Client: The target is a FeoA family protein, with this sequence: MTDSLRTCPLGVEIEICKVDLTLRNRFRLNELGFREHERMRVIQKAGFGGRVVAHGSERIALDGATAKRILVEVR

The starting nanobody is: QVQLQESGGGLVQAGDSLRLSCTTSGSPLSRLVMGWFRQAPGEEREFGASIKTDGSTDYADSVKGRFTISRDNAKNTVYLQMNSLKAEDTAVYYCAAAEYDPDGGFYNFRYWGQGTQVTVSS

The predicted pose of the binder on its target:
Amino acid sequence: MTDSLRTCPLGVEIEICKVDLTLRNRFRLNELGFREHERMRVIQKAGFGGRVVAHGSERIALDGATAKRILVEVR
Amino acid sequence: QVQLQESGGGLVQAGDSLRLSCTTSGSPLSRLVMGWFRQAPGEEREFGASIKTDGSTDYADSVKGRFTISRDNAKNTVYLQMNSLKAEDTAVYYCAAAEYDPDGGFYNFRYWGQGTQVTVSS
């Protein structure tokens, strides 16, 4: 069952399935490691449905609108 | 290149308050999204608070209502006012920065300070 970064549980490892955003933002997120099959963790909620994601040593904050367009599977 | 330096950490008692400061250089604070993260022993670095270029703030649920992030652009300084401290707040606190993103929607905390230790004893 596929979740988004906005709906998946906190603290679990997820695998990126799809980045359903504009070409420009998809490219920018791909450069940060948001690519199909990459693994990350959602470490915290932020305001208004936002999320903070851990990828290695990097921390990426996403607003809720962006987070809901990044499809993931919980691993 | 943006450099960050935290100060104000120390040993305090549960229930006390403490104010952390973070000075920035290499970019005007007005062009940065600033945040405070913390890392307890054996844990991953977790989000505490952020303040965007427009002054809007965001907090992790664990600190909401107790911690306040603020900034003084003229002094290139970001603050974290920590009230009603608990033993669970014991961690190394890191100041972090992301460059302003005109598209909005996401930002990468690319720049980090060295950290300042906060220890809360009961």
């Amino acid at each position: 069952m596929t979740d988004s970064l906005r709906t998946c549980p906190l603290g679990v490892e997820i695998e990126i399935c799809k980045v359903d955003l504009t070409l420009r933002n998809r490219f920018r997120l791909n450069e940060l490691g948001f690519r199909e099959h990459e693994r990350m963790r959602v470490i915290q909620k932020a305001g208004f449905g936002g999320r903070v994601v851990a990828h290695g040593s990097e921390r990426i904050a996403l607003d809720g609108a962006t987070a809901k367009r990044i499809l993931v599977e919980v691993r | 290149q943006v450099q960050l330096q935290e100060s104000g950490g120390g040993l305090v008692q549960a229930g006390d308050s403490l104010r952390l400061s973070c000075t920035t250089s290499g970019s005007p604070l007005s062009r940065l999204v600033m945040g405070w993260f913390r890392q307890a022993p054996g844990e991953e670095r977790e989000f505490g608070a952020s303040i965007k270029t427009d002054g809007s703030t965001d907090y992790a649920d664990s600190v909401k209502g107790r911690f306040t992030i603020s900034r003084d652009n003229a002094k290139n300084t970001v603050y974290l006012q920590m009230n009603s401290l608990k033993a669970e707040d014991t961690a190394v606190y890191y100041c972090a920065a992301a460059e302003y993103d005109p598209d909005g929607g996401f930002y990468n905390f690319r720049y980090w300070g060295q950290g300042t230790q906060v220890t809360v004893s009961s």

Consultant: Every structure and outcome here is a computed prediction, with no binding measurements behind it.

Client: Numbering each chain sequentially, what does p.Gly105Val do in the nanobody's CDR3?

Consultant: It scores below the starting design. Gly105 hydrogen-bonds through its backbone to the target's Thr66 and to the backbone of Asp63. Valine keeps the Thr66 bond and leans against that residue, but loses the Asp63 bond. The binder's Phe106 and Tyr107 also shed contacts, suggesting that a branched side chain disturbs the loop's fit.

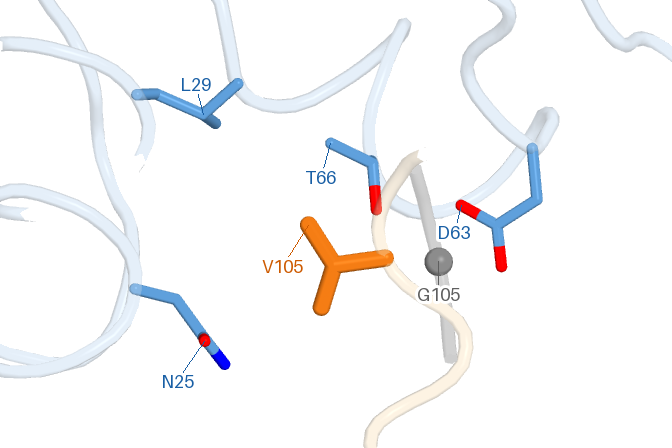
p.Gly105Val near target Asn25, Leu29, Asp63 and Thr66, with the old residue gray, the new one orange and the target's residues blue. Dashes in these pictures mark polar contacts in a single prediction; the discussion ignores those that don't recur across predictions.

Client: And p.Phe106Tyr, next door?

Consultant: Predicted binding is reduced. Phe106 nestles among the target's helical Asn25, Arg28, Leu29 and Leu32, with Leu62 on a strand. Tyrosine gains Ile60 but loses Asn25. Its hydroxyl may be awkward in this leucine-rich pocket.

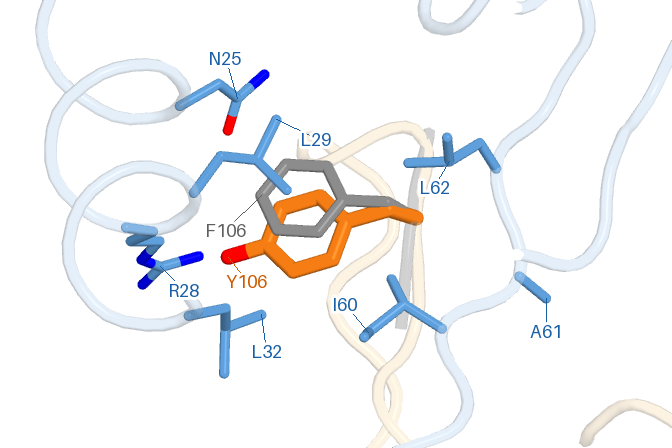
p.Phe106Tyr among target Asn25, Arg28, Leu29, Leu32, Ile60 and Leu62.

Client: What about p.Phe106Leu?

Consultant: This mutant is a poorer predicted binder. Leucine keeps the hydrophobic partners but loses the target's Asn25, and the binder's Gly105 lets go of Thr66. Gains elsewhere, including a salt bridge from binder Asp61 to target Lys45, do not compensate. Leucine probably fills the pocket less well than a ring.

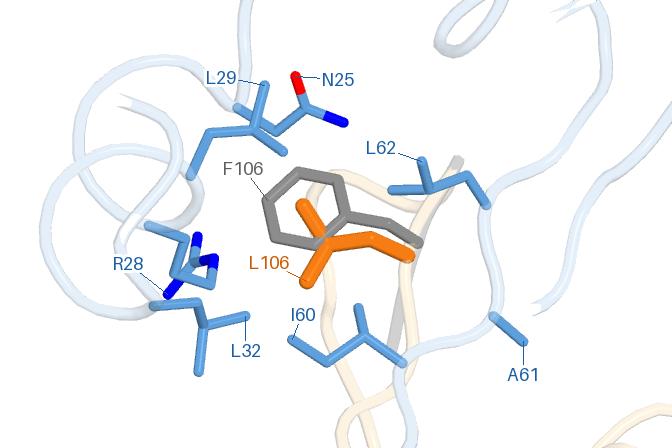
p.Phe106Leu with target Asn25, Arg28, Leu29, Leu32 and Leu62.

Client: How does p.Tyr107Arg fare, further along CDR3?

Consultant: It scores far below the starting design. Tyr107 pairs its backbone with the target's strand at Ala61 and lays its ring against that residue. With arginine, no reliable binding arrangement emerges, so its contacts are unknown. A flexible, charged chain may be a poor cover for alanine.

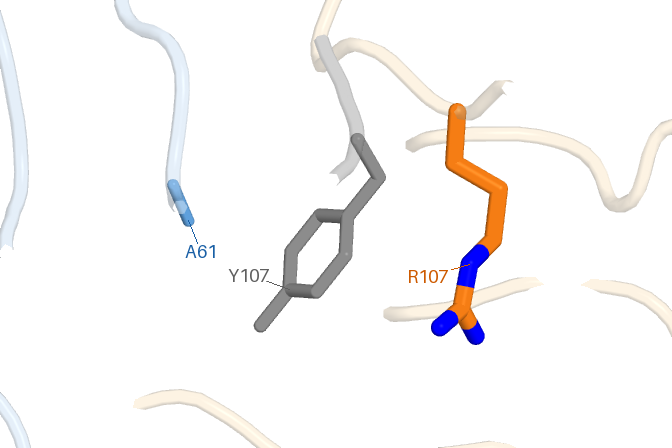
p.Tyr107Arg, overlaid on the earlier design's pose, beside target Ala61.

Client: What happens with p.Asn108Glu?

Consultant: Predicted affinity is higher, making this the best design so far. Glutamate rests against the target's Leu32 and Ile60, as asparagine does. It also brings a like charge near target Glu58, and the binder's Phe47 loses a backbone hydrogen bond to Gln44, so the contacts do not explain the gain.

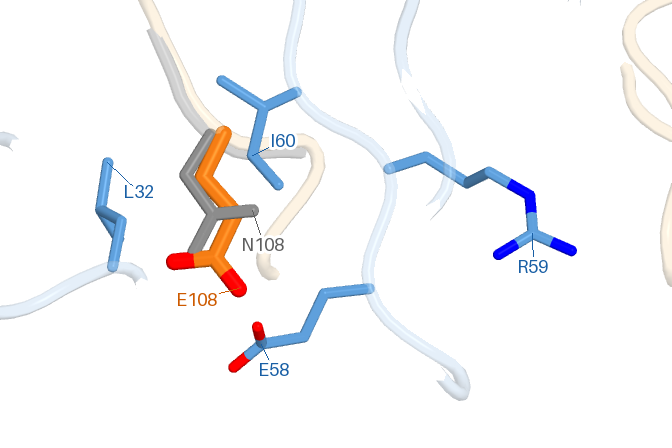
p.Asn108Glu near target Leu32, Glu58, Arg59 and Ile60.

Client: With Glu108 carried forward, what does p.Phe106Met do?

Consultant: Predicted binding is sharply reduced. Methionine keeps phenylalanine's partners on the target's helix but loses Leu62 on the strand. A slim, flexible chain seems less able to span the pocket than a broad ring.

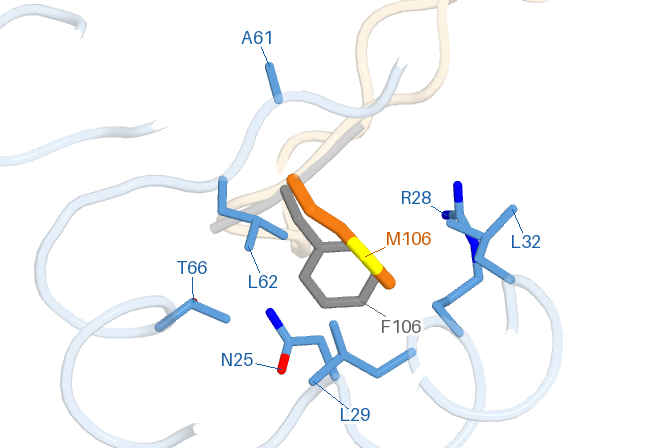
p.Phe106Met among target Asn25, Arg28, Leu29, Leu32 and Leu62.

Client: And p.Tyr107Gln?

Consultant: It scores below the best design so far. Glutamine preserves the backbone bond to the target's Ala61 but gives up tyrosine's packing there. Together with the arginine mutant, this suggests that the ring contributes something beyond the backbone pairing.

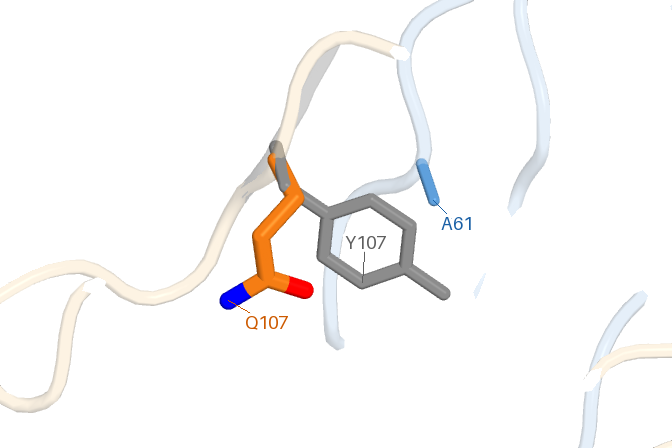
p.Tyr107Gln beside target Ala61.

Client: What about p.Gly104Asp, also in CDR3?

Consultant: The mutant is a better predicted binder and becomes the best design so far. Glycine only grazes the target's Arg28, whereas aspartate forms salt bridges with both Arg24 and Arg28. The binder's Asp101 loses its own bridge to Arg28, but an acid that reaches both helical arginines appears worth the trade.

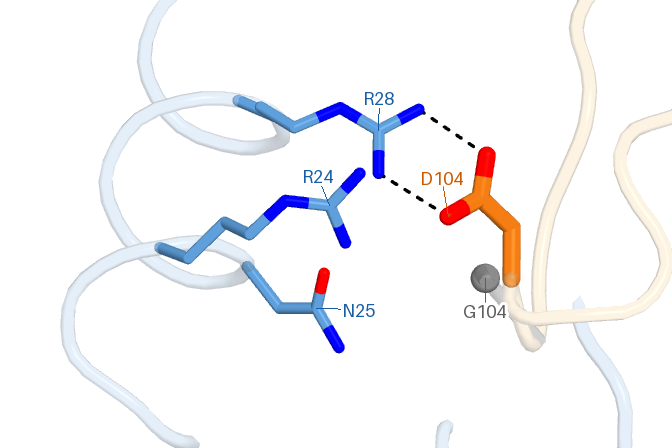
p.Gly104Asp with target Arg24, Asn25 and Arg28.

Client: Keeping Asp104, how does p.Asp58Gly in CDR2 compare?

Consultant: Its predicted affinity is lower. The binder's Asp58 sits against target Ala46 and hydrogen-bonds to the backbone of Gly47, while glycine makes no lasting contact. A backbone bond to target Gln44 also shifts from binder Tyr59 to Phe47. The aspartate probably helps secure this edge of the interface.

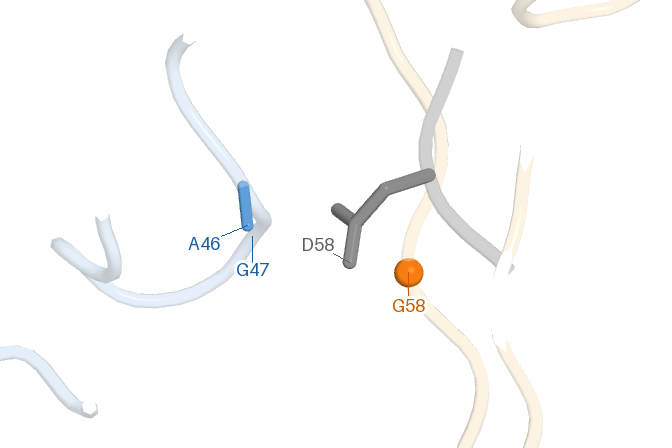
p.Asp58Gly near target Ala46 and Gly47.

Client: Back in CDR3, what does p.Phe109Leu do?

Consultant: It scores far below the best design so far. Phe109 pairs backbone to backbone with the target's Arg59 and also packs against it. The leucine mutant has no dependable modelled pose. An aromatic face can lie along an arginine, and hydrophobicity alone may not replace that.

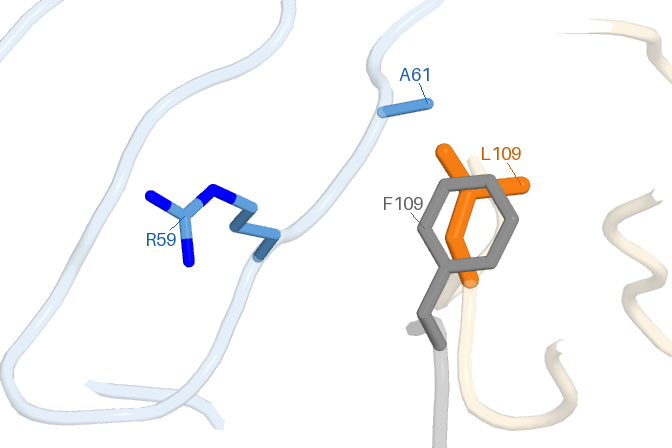
p.Phe109Leu near target Arg59 and Ala61.

Client: And p.Phe109Asn?

Consultant: Predicted binding is greatly reduced, and the nanobody's placement is again uncertain. Asparagine could in principle make the same backbone bond, but its small polar side chain offers little of the surface that phenylalanine presents to the target's Arg59.

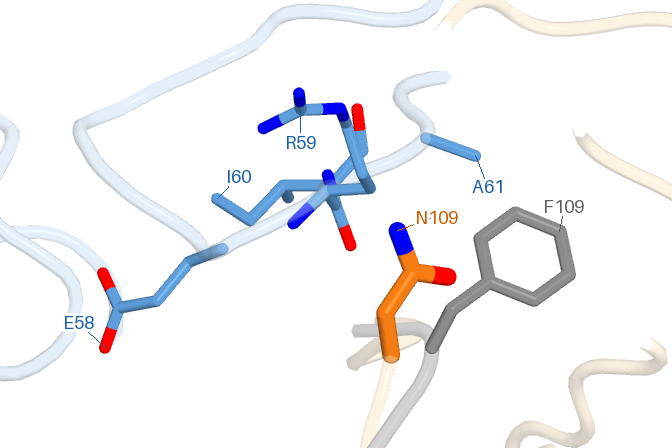
p.Phe109Asn, overlaid on the earlier design's pose, near target Glu58, Arg59, Ile60 and Ala61.

Client: What about p.Phe109Tyr?

Consultant: This one scores above the best design so far and takes its place. Tyrosine retains both the backbone bond and the packing with the target's Arg59, consistent with a preference for an aromatic ring. No new contact accounts for the benefit of the hydroxyl.

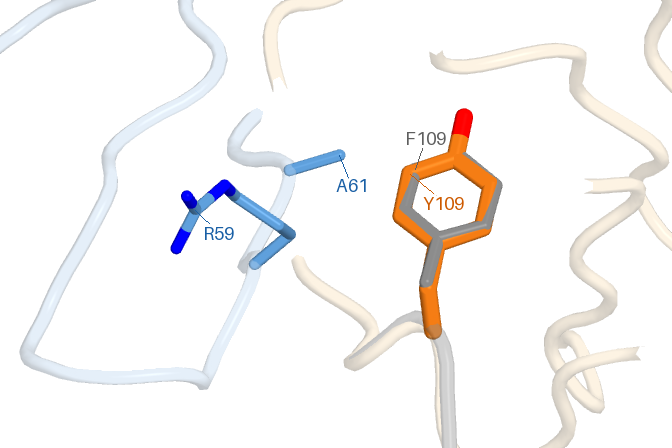
p.Phe109Tyr beside target Arg59 and Ala61.

Client: With Tyr109 in place, what does p.Arg110Lys change?

Consultant: Predicted binding is essentially unchanged, so arginine stays. This CDR3 residue only brushes the target's Leu32, and lysine has no persistent contact. Exchanging positive side chains at the fringe seems to matter little.

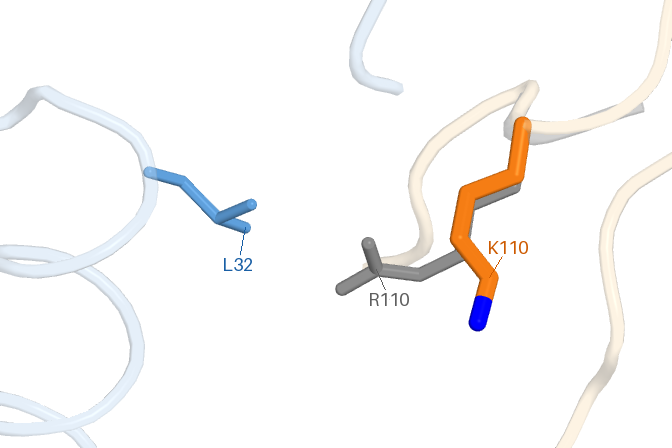
p.Arg110Lys near target Leu32.

Client: How does p.Tyr109Val do?

Consultant: It is a much poorer predicted binder. Tyrosine's contacts with the target's Arg59 give way to a complex that cannot be modelled with confidence. Short, branched valine, like leucine, presumably lacks the flat face this spot favors.

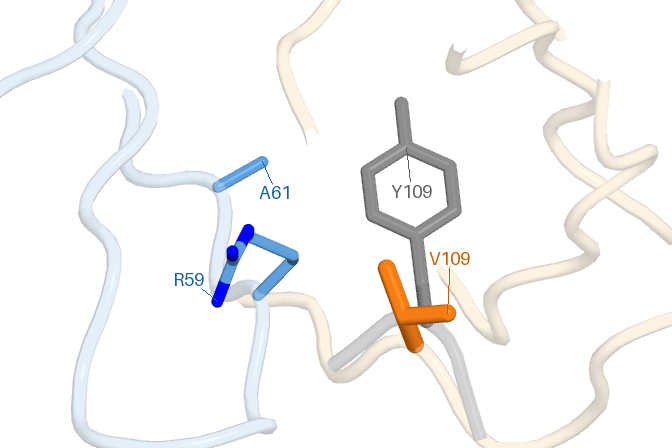
p.Tyr109Val, overlaid on the earlier design's pose, near target Arg59 and Ala61.

Client: What does p.Phe106Leu do in the current background?

Consultant: Predicted affinity is far lower. This time leucine keeps the target's Asn25 but loses Leu32. The binder's Gly105 again loses its bond to Thr66, while Asp104 gains a backbone bond to Asn25. In both backgrounds, leucine appears unable to reach everything the ring does.

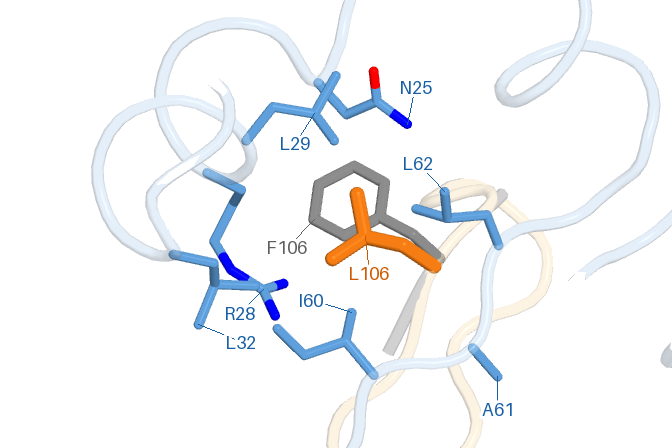
p.Phe106Leu with target Asn25, Arg28, Leu29, Leu32 and Leu62.

Client: And p.Tyr100Pro, earlier in CDR3?

Consultant: Predicted binding is improved, and this becomes the best design so far. Neither residue makes sustained contact with the target, so the contacts offer no explanation. Proline restricts the backbone and might hold the loop in a suitable shape, but that is conjecture.

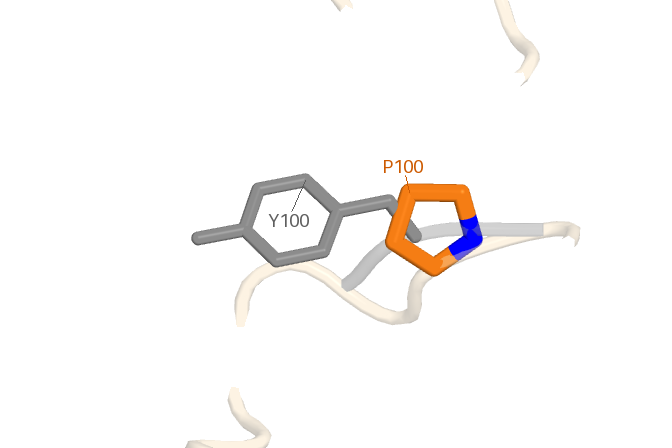
p.Tyr100Pro, with no target residue close enough to be drawn.

Client: Carrying Pro100 along, what about p.Tyr109Glu?

Consultant: The mutant scores far below the best design so far. Tyrosine lies against the target's Arg59, but glutamate yields no trustworthy pose. Although an acid could attract arginine, the ring seems to matter more here than an opposite charge.

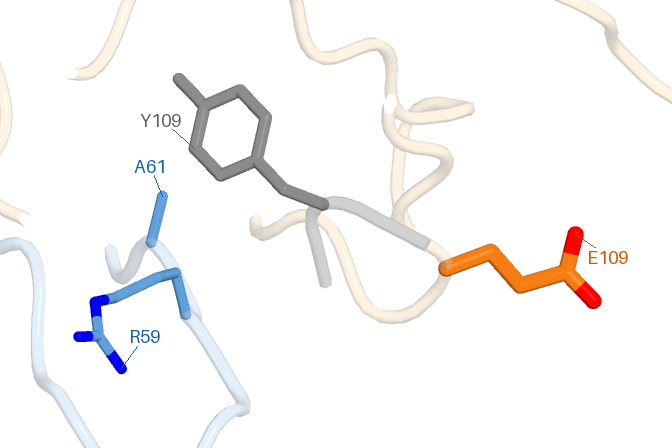
p.Tyr109Glu, overlaid on the earlier design's pose, near target Arg59 and Ala61.

Client: What does p.Asp104Thr do?

Consultant: Predicted affinity is lower. Threonine touches the target's Arg28 but cannot replace aspartate's salt bridges to Arg24 and Arg28, and the binder's Gly105 loses its bond to Thr66. This supports charge as the reason aspartate suits the position.

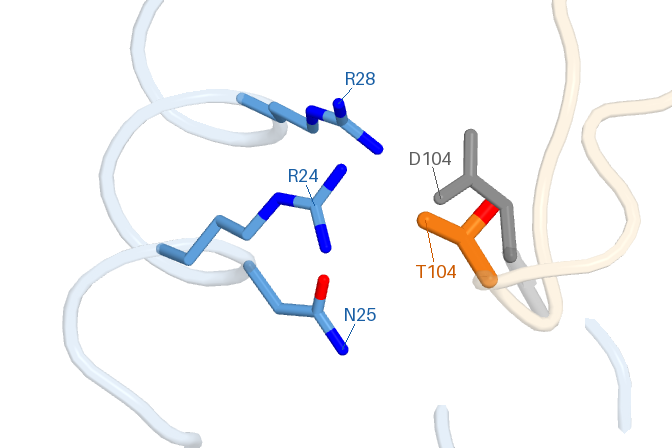
p.Asp104Thr with target Arg24, Asn25 and Arg28.

Client: And p.Phe106Thr?

Consultant: Predicted binding is severely reduced. Threonine keeps the target's Leu29 and Leu62 but loses Asn25, Arg28 and Leu32, and the bond from binder Gly105 to Thr66 goes too. A small polar residue probably leaves much of the pocket empty.

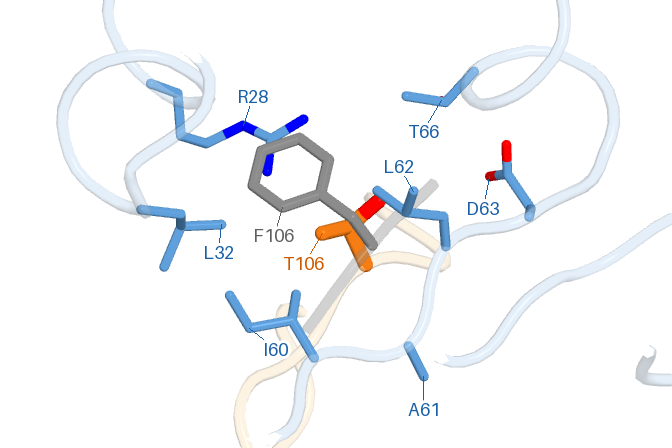
p.Phe106Thr among target Arg28, Leu32, Leu62 and Thr66.

Client: Which design is best overall?

Consultant: The one combining p.Tyr100Pro, p.Gly104Asp, p.Asn108Glu and p.Phe109Tyr. It scores far above the starting design, and its interface is predicted with confidence.

Its sequence is: QVQLQESGGGLVQAGDSLRLSCTTSGSPLSRLVMGWFRQAPGEEREFGASIKTDGSTDYADSVKGRFTISRDNAKNTVYLQMNSLKAEDTAVYYCAAAEPDPDDGFYEYRYWGQGTQVTVSS

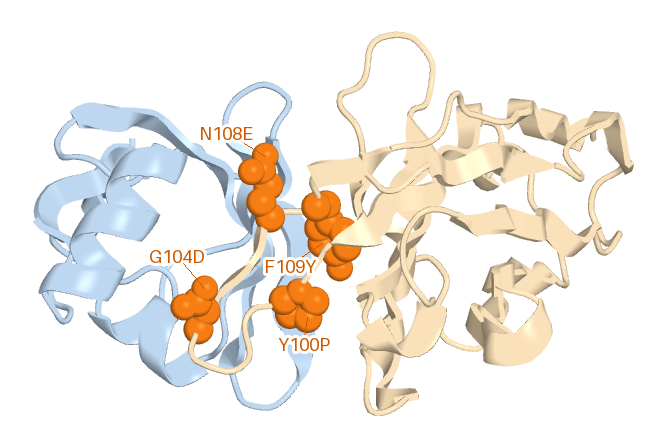
The whole final complex, with the target pale blue, the binder pale orange and the side chains that differ from the start as orange spheres.

Client: So what does this target want from a binder?

Consultant: The predictions favor a CDR3 that pairs its backbone with the target's Arg59, Ala61 and Asp63, through binder positions 109, 107 and 105. They favor glycine at 105, phenylalanine at 106 to fill the leucine-rich pocket, tyrosine at 107 over target Ala61, and an aromatic ring at 109, preferably tyrosine, against Arg59. Aspartate at 104 suits the target's Arg24 and Arg28. Pro100 and Glu108 are also preferred, for less clear reasons.

Outside CDR3, the binder's Asp58 is worth keeping against target Ala46 and Gly47. In the model, framework Phe37 and Trp112 flank target Arg59, Glu44 bridges to Arg41, and Phe47 covers Gln44 and Val52, though no mutant tests these.

The predictions argue against valine at 105, an extra hydroxyl at 106 and removing the acids at binder positions 58 and 104. Above all, they disfavor giving up the aromatic rings at 106, 107 and 109.